Student: Which surface of the target, glutaredoxin from Marinococcus luteus, does this antibody Fv cover?

Target: MVTLYTIDGCQDCWHWREMLEKNHISFREKNLFTDKQAVNDLLASIGEVKAPVLLCRKKQIPLSSVLASHC

Starting design: VH: EVQLVESGGGLVQPGGSLRLSCAASGFTFSSYFYHWVRQAPGKGLEWVASIKYDGSATSYADSVKGRFTISADTSKNTAYLQMNSLRAEDTAVYYCARAPLRIEKGEGNTLTTHIDYWGQGTLVTVSS VL: DIQMTQSPSSLSASVGDRVTITCRASQSIGNLLAWYQQKPGKAPKLLIYSAGTLQSGVPSRFSGSRSGTDFTLTISSLQPEDFATYYCQQGSLLVGTFGQGTKVEIK

Co-folded model of the target and the binder:
């Protein structure tokens, strides 16, 4: 299961969500402004808070790898 | 001149309610998160609640969830803390604080925040 | 919730001493840690954010560092105005826990 991390008002976040949906990728979405666990997930995985980010099994993964089903 | 002015503290009986206000001036209200942080007499700092300036995101410490409500009114440059079902352990000085959201360009949008200004505090005493 | 454990709880020091205060996070928080100074009867004041970035107007004798989940505030040469209580805090988007504080007293 892939998790997409987003913030409100983020064009890149909207674009990544659209690409995942268009390619029928199953994913969970967490909003960094409203979910404190989302912030903790990113701190534990990559040591900083960024958006957009994709995690697969708690590891950051590029969008291109997810679209190629390499999660 | 940056100012955060808390008001609304006082003496209240257990089970009672108070509403704290944090009036902001001297800066752009809509560039910040707002926080309430309390300090019981002789004790350390305890985070209570946070809000994004437009009310779109809030969070609460477990000790106050369900009893306290944080809110903000951008037209009045003011944040609020509604405190219900007060208990003796809620007795503290309540500070209002602000924290800028910083977004740095790069490979993605890196977000940071930290409290950079504190008000003077308002005392809440919960006693029978 | 993330816990911030500060040590020591208090220390006594003389003007001119090098003072070191530590804070440990119960899990990784990256560099998202801030240090505050509080004098009696006053609101806290920001010293350091992002683990090691000095806030504008703060004297250069203050510094911060990180090793994993261990964070250090150092005062290189203690001054009379530095006798205060110091707090660390996780500096996330949603404000988290403070350390319990370290009181720095005159010897």
């Amino acid at each position: 299961m892939v998790t997409l991390y987003t913030i409100d008002g983020c064009q890149d976040c909207w674009h990544w969500r659209e690409m995942l949906e268009k390619n029928h990728i199953s994913f969970r979405e967490k909003n960094l402004f409203t979910d404190k666990q989302a912030v903790n997930d990113l701190l534990a995985s990559i040591g900083e808070v960024k958006a957009p980010v994709l995690l697969c099994r708690k590891k950051q993964i590029p969008l291109s790898s997810v679209l190629a089903s390499h999660c | 001149e940056v100012q955060l002015v808390e008001s609304g503290g006082g003496l209240v009986q257990p089970g009672g309610s108070l509403r704290l206000s944090c009036a902001a001036s001297g800066f752009t209200f809509s560039s910040y998160f707002y926080h309430w942080v309390r300090q019981a007499p002789g004790k350390g700092l305890e985070w209570v609640a946070s809000i994004k300036y437009d009310g779109s995101a809030t969070s609460y410490a477990d000790s106050v969830k369900g009893r306290f409500t944080i809110s903000a009114d951008t037209s009045k440059n003011t944040a609020y803390l509604q405190m219900n079902s007060l208990r003796a352990e809620d007795t503290a000085v309540y500070y209002c604080a602000r924290a800028p959201l910083r977004i740095e360009k790069g490979e993605g949008n890196t977000l940071t925040t930290h409290i950079d200004y504190w008000g003077q505090g308002t005392l809440v005493t919960v006693s029978s | 919730d993330i816990q911030m454990t500060q040590s020591p709880s208090s220390l006594s020091a003389s003007v001119g001493d090098r003072v070191t205060i530590t804070c440990r996070a119960s899990q990784s928080i990256g560099n998202l840690l801030a240090w505050y100074q509080q004098k009696p009867g006053k609101a806290p004041k920001l010293l350091i954010y992002s683990a090691g970035t000095l806030q504008s107007g703060v004297p250069s004798r203050f510094s911060g560092s990180r090793s994993g989940t261990d964070f250090t505030l150092t005062i290189s040469s203690l001054q009379p105005e530095d006798f205060a209580t110091y707090y660390c805090q996780q500096g996330s988007l949603l404000v988290g826990t403070f350390g319990q504080g370290t009181k720095v007293e005159i010897k």

Tutor: It covers a helix, a strand and neighboring loops. The heavy chain (HC) meets target Ile7, Phe33 and the strand from Val49 to Ala51, while the light chain (LC) reaches Phe33 and the helix around Val39 and Leu43. Numbering is sequential along each chain. Every structure and outcome here is predicted, and none is measured.

Student: What does HC p.Leu111Trp do to predicted affinity?

Tutor: It lowers predicted affinity. In CDR-H3, Leu111 rests against target Ile7, Val49 and Lys50 and hydrogen-bonds backbone to backbone with Val49. Tryptophan gives no reliable pose, perhaps because it is too bulky.

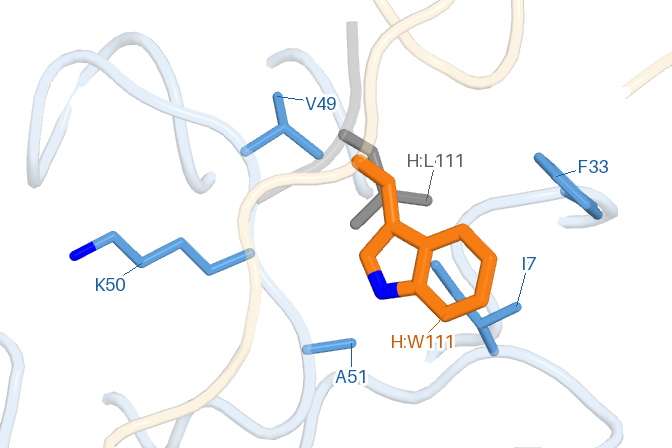
HC p.Leu111Trp beside target Ile7, Val49 and Lys50, with old side chains gray, new ones orange and target residues blue. Throughout, dashed lines are the polar contacts of just the one model drawn; the text goes by what most predictions agree on, which may be fewer bonds.

Student: Evaluate HC p.Leu111Phe with LC p.Leu32Phe.

Tutor: Predicted affinity decreases. Rings replace both the leucine on the target strand and the CDR-L1 leucine against target Leu43. The pose becomes uncertain, and either ring could be responsible.

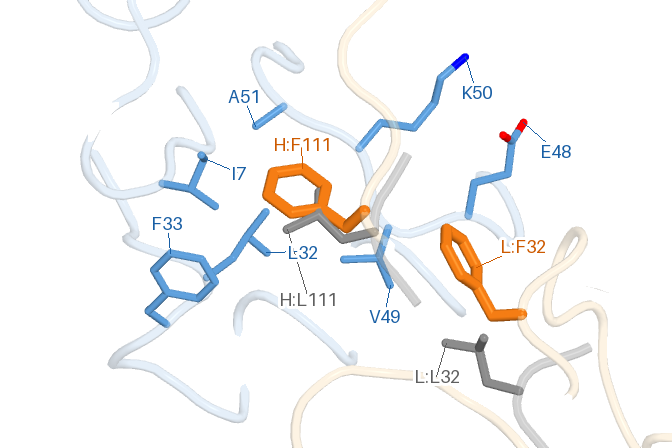
HC p.Leu111Phe with LC p.Leu32Phe, showing target Ile7, Val49 and Lys50.

Student: If we swap in HC p.Gly108Ile and LC p.Leu93Lys, is the binder predicted to hold on differently?

Tutor: Yes, its modelled hold is far weaker. HC Gly108 only grazes target Ala51, while LC Leu93, in CDR-L3, nestles among target Leu32, Phe33 and Val39. No dependable pose emerges. A charge in that oily patch may be costly, as may losing the flexible glycine.

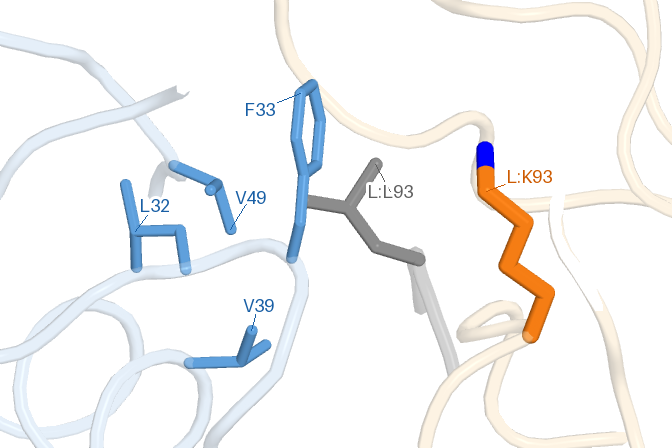
LC p.Leu93Lys laid onto the earlier pose, near target Leu32, Phe33 and Val39.

Student: Is predicted binding preserved with HC p.Ser31Asp and HC p.Asn109Leu?

Tutor: Yes, essentially preserved in the prediction, so the starting design stays the current lead. Position 31 makes no lasting contact either way. Leu109 keeps the backbone pairing with target Ala51 but trades asparagine's side-chain hydrogen bond for packing on Cys10, possibly an even exchange.

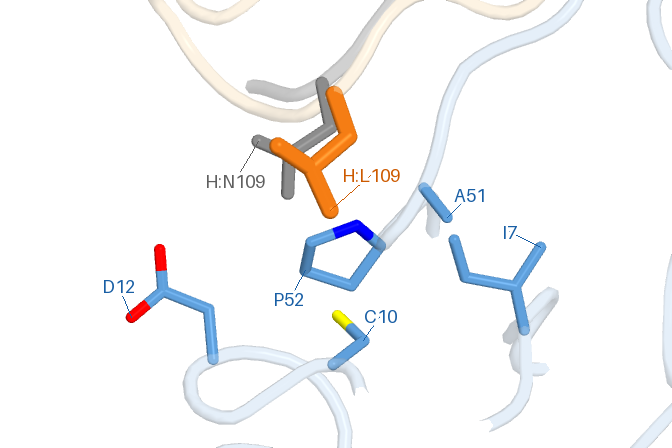
HC p.Asn109Leu near target Ile7, Cys10 and Ala51.

Student: Is LC p.Ser28Phe expected to bind less well than the current lead?

Tutor: No, comparable binding is expected. Serine's hydrogen bond to the backbone of target Leu43 gives way to a ring lying on Gly47. These seem to balance, and the change is not kept.

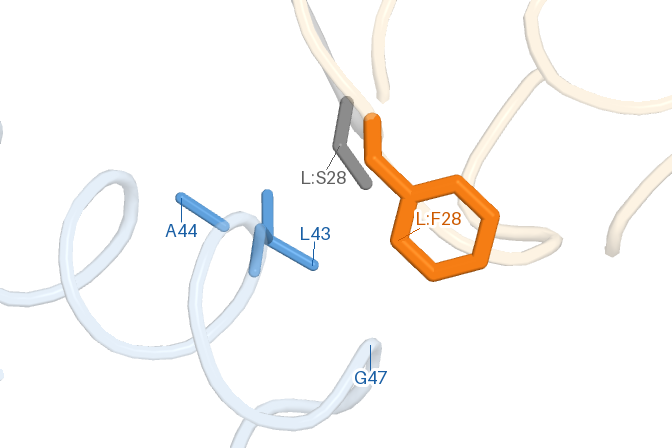
LC p.Ser28Phe near target Leu43 and Gly47.

Student: What does HC p.Phe33Trp do?

Tutor: It raises predicted affinity greatly, and this design becomes the current lead. Both rings, in CDR-H1, lie against the target's own Phe33, but tryptophan offers a broader face. The light chain also seems to resettle: LC Gln27 gains a hydrogen bond to the target Asn40 backbone, and LC Leu94 gains packing on Thr34 and Asp35, though LC Leu93 leaves target Leu32.

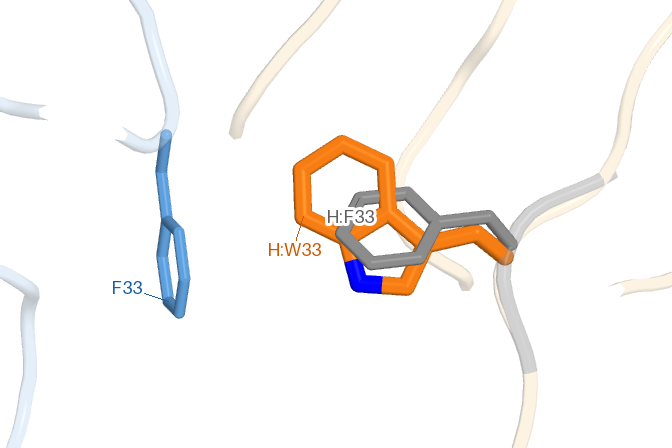
HC p.Phe33Trp beside target Phe33.

Student: Evaluate HC p.Asn109Leu alone on this design.

Tutor: Predicted affinity decreases sharply. Asparagine's bonds to target Ala51 give way to an uncertain pose. Leucine was tolerated alongside HC Asp31 and HC Phe33, so context apparently matters, though the contacts don't show why.

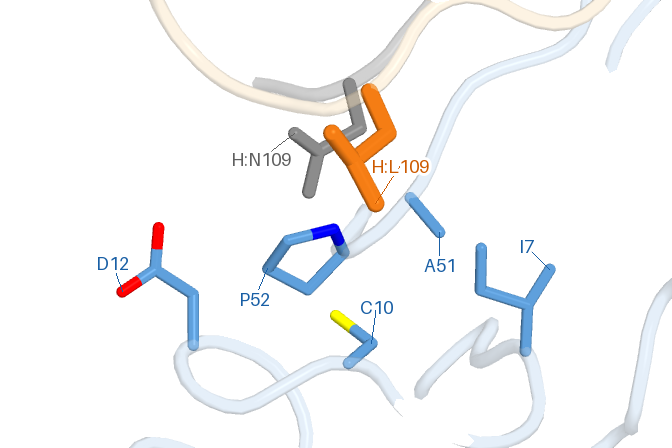
HC p.Asn109Leu with target Cys10, Ala51 and Pro52.

Student: With HC p.Glu107Arg and LC p.Leu94Val, is the modelled hold any different?

Tutor: Yes, the binder is predicted to lose hold. HC Glu107 has a backbone hydrogen bond to target Lys50, whereas arginine hardly reaches that residue and may be repelled by it. LC Leu94 spans target Phe33 through Lys36, while the shorter valine meets just Lys36 and Val39. Either loss could matter.

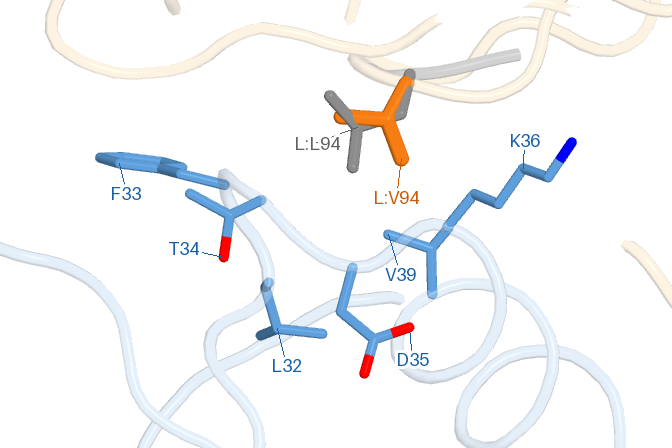
LC p.Leu94Val near target Phe33, Thr34, Asp35, Lys36 and Val39.

Student: Is computed binding preserved with HC p.Glu107Lys and LC p.Gln27His?

Tutor: No, predicted binding is reduced. HC Lys107 retains the backbone bond, but again brings positive charge toward target Lys50. LC His27 drops glutamine's bond to target Asn40, while LC Ile2 slips off that residue and LC Leu32 off target Leu43. Both changes are suspects.

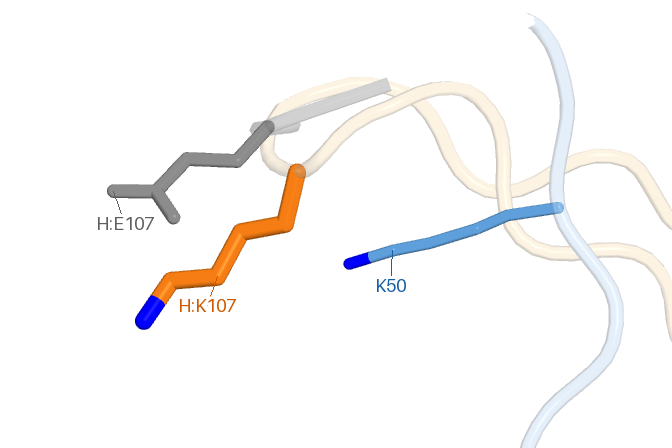
HC p.Glu107Lys beside target Lys50.

Student: Is the design with HC p.Pro100Val and HC p.Asn109Leu expected to bind less well?

Tutor: No, better binding is predicted, and both changes enter the current lead. Leu109 covers target Ile7 and Cys10 while still pairing with Ala51, and HC Thr110 takes over from Leu111 against target Lys50. Neither proline nor valine at 100 steadily touches the target. Yet Leu109 fared badly on this same design without valine, so replacing the rigid proline may let the loop seat it.

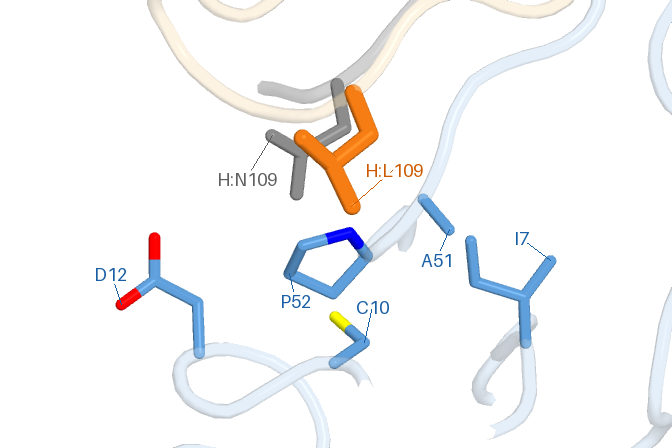
HC p.Asn109Leu among target Ile7, Cys10 and Ala51.

Student: What do HC p.Leu111Ile and LC p.Gly96Ala do?

Tutor: They raise predicted affinity, and both join the current lead. HC Ile111 keeps target Ile7 and the Val49 pairing, and meets Lys50 in place of Phe33. LC position 96 stays out of steady contact. HC Thr110 leaves Lys50, and hydrogen bonds from HC Tyr60 to target Lys36 and LC Gln90 to Asn40 disappear, so contacts alone don't explain the gain. Isoleucine's branching may favor a strand shape, or alanine may steady CDR-L3.

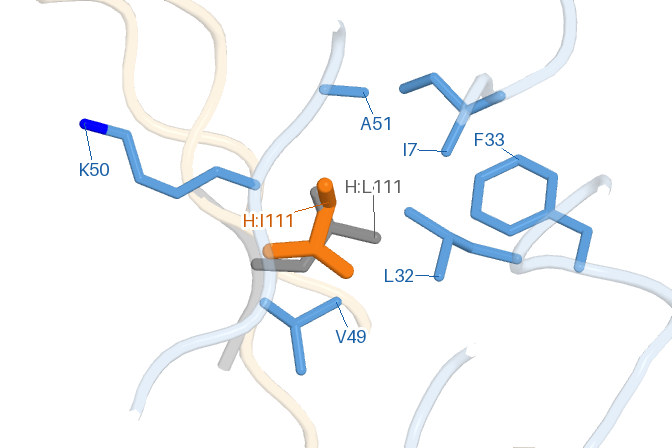
HC p.Leu111Ile near target Ile7, Phe33, Val49 and Lys50.

Student: Evaluate HC p.Trp33Phe with HC p.Ile111Trp.

Tutor: Predicted affinity decreases steeply, with no trustworthy pose. This shrinks the ring on target Phe33 and adds bulk against Ile7 and Val49. Earlier single changes suggest both are harmful.

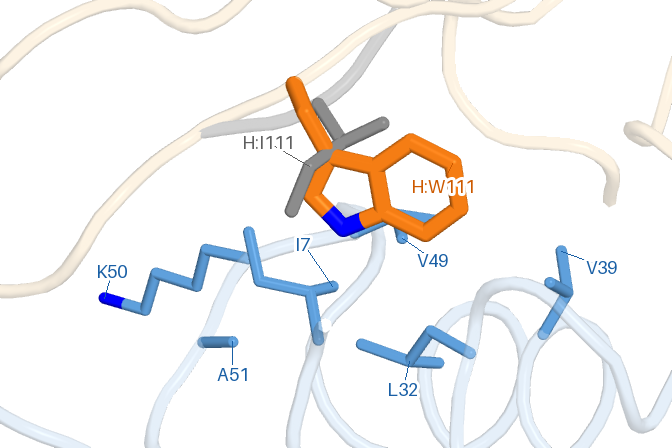
HC p.Ile111Trp near target Ile7, Val49 and Lys50.

Student: If we swap in HC p.Ile103Val and LC p.Leu32Arg, does the predicted hold change?

Tutor: Yes, the computed hold is much weaker, and the pose is unresolved. HC Ile103 merely brushes target Ile7 and Phe33, while LC Leu32 sits against target Leu43. Putting a charge on that hydrophobic contact seems the likelier cause, though it isn't isolated.

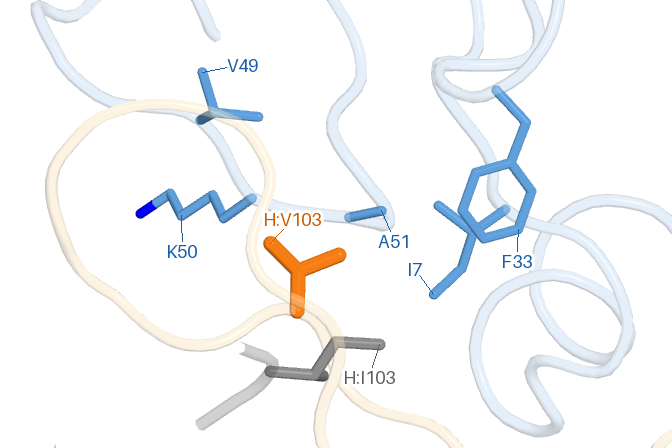
HC p.Ile103Val near target Ile7 and Phe33.

Student: Is modelled binding preserved with HC p.Glu104Thr and HC p.Leu109Ser?

Tutor: No, the prediction shows it reduced. Position 104 has no persistent contact before or after. Ser109 keeps the backbone pairing with target Ala51 but leaves Ile7 and Cys10 uncovered, which plausibly explains the drop.

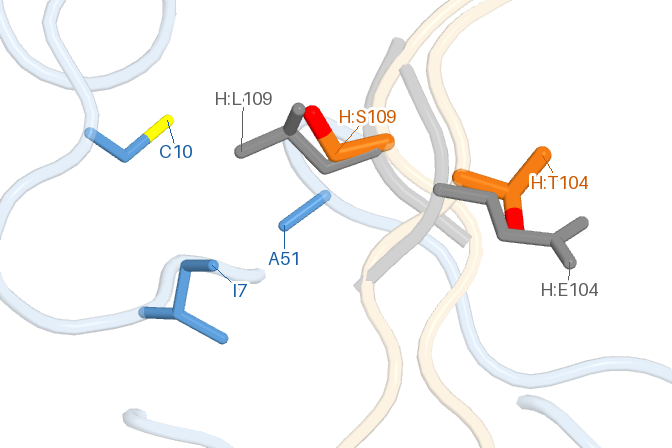
HC p.Leu109Ser and HC p.Glu104Thr, with target Ile7, Cys10 and Ala51.

Student: Is the design with HC p.Ile103Phe and HC p.Ile111Asp expected to bind less well?

Tutor: Yes, predicted binding is far weaker, without a credible pose. Aspartate puts a charge where isoleucine fitted against target Ile7 and Val49, and nearby Lys50 apparently cannot make up for it. The larger ring at 103 might also crowd the interface.

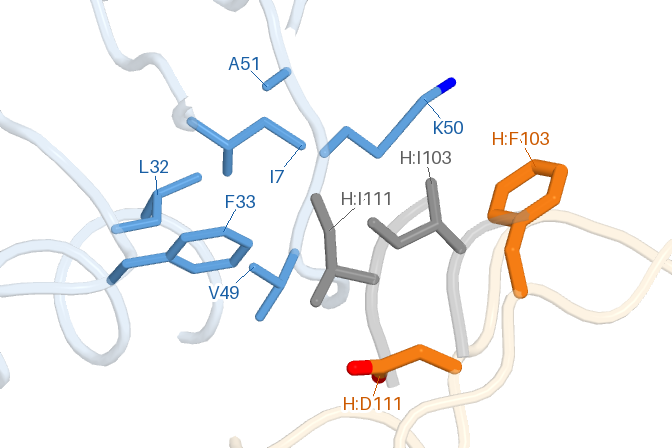
HC p.Ile111Asp and HC p.Ile103Phe laid onto the earlier pose, near target Ile7, Phe33, Val49 and Lys50.

Student: What do HC p.Leu109Ile and LC p.Leu93Gln do?

Tutor: They lower predicted affinity severely and leave the pose in doubt. Glutamine makes the LC contact with target Phe33 polar, while isoleucine branches closer to the backbone and may fit Ile7 and Cys10 poorly. Their effects can't be separated.

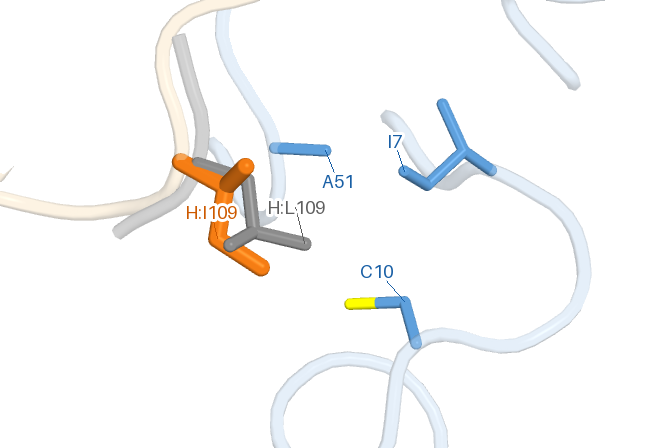
HC p.Leu109Ile near target Ile7, Cys10 and Ala51.

Student: Evaluate HC p.Ile111Arg with LC p.Ser28Tyr.

Tutor: Predicted affinity decreases greatly, with no settled pose. Arginine brings a long, positive side chain to target Ile7, Val49 and Lys50, and tyrosine replaces the serine bonded to Leu43. Phenylalanine was tolerated at LC 28 in the starting design, which casts more suspicion on arginine.

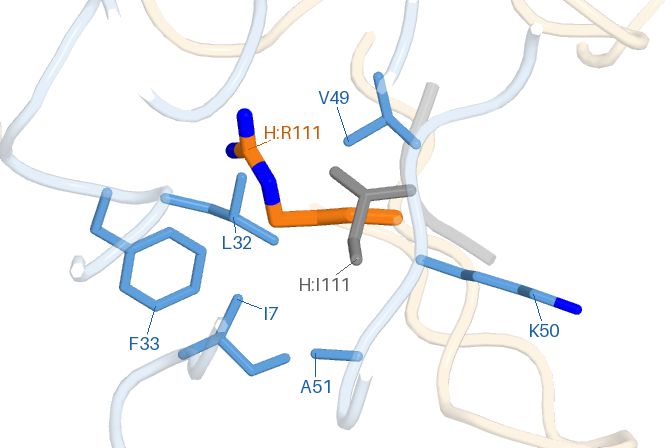
HC p.Ile111Arg near target Ile7, Val49 and Lys50.

Student: Which design is best overall?

Tutor: The one carrying HC p.Phe33Trp, p.Pro100Val, p.Asn109Leu and p.Leu111Ile, with LC p.Gly96Ala. It is predicted to bind far better than the start, with a confidently modelled interface.

Final design: VH: EVQLVESGGGLVQPGGSLRLSCAASGFTFSSYWYHWVRQAPGKGLEWVASIKYDGSATSYADSVKGRFTISADTSKNTAYLQMNSLRAEDTAVYYCARAVLRIEKGEGLTITTHIDYWGQGTLVTVSS VL: DIQMTQSPSSLSASVGDRVTITCRASQSIGNLLAWYQQKPGKAPKLLIYSAGTLQSGVPSRFSGSRSGTDFTLTISSLQPEDFATYYCQQGSLLVATFGQGTKVEIK

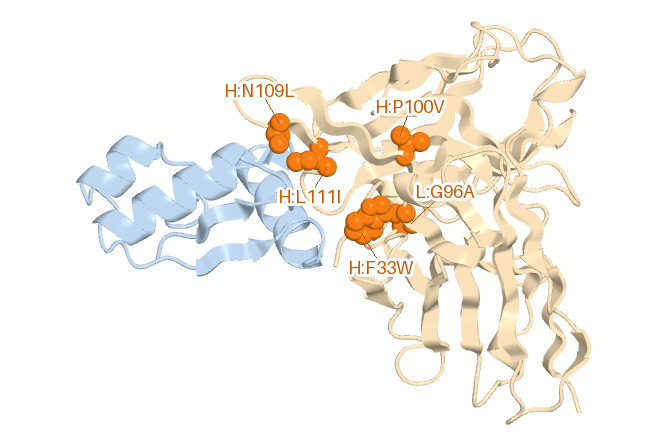
The whole final complex, with the target pale blue, the binder pale orange and side chains that differ from the start as orange spheres.

Student: So what does this target want from a binder?

Tutor: The predictions favor hydrophobic cover for target Phe33, with tryptophan at HC 33, the clearest single gain, and leucines at LC 93 and 94. Along the target strand, they favor backbone pairing with Val49 and Ala51, a medium aliphatic side chain at HC 111, and leucine at HC 109 when HC Val100 accompanies it. On the helix, the best design keeps LC Leu32 against target Leu43 and LC Gln27 bonded to Asn40, while LC 28 looks more forgiving.

They disfavor tryptophan at HC 111. Less certainly, since these changes came in pairs, they argue against phenylalanine or a charge there, positive residues at HC 107 near target Lys50, polar residues at LC 93, and phenylalanine or arginine at LC 32.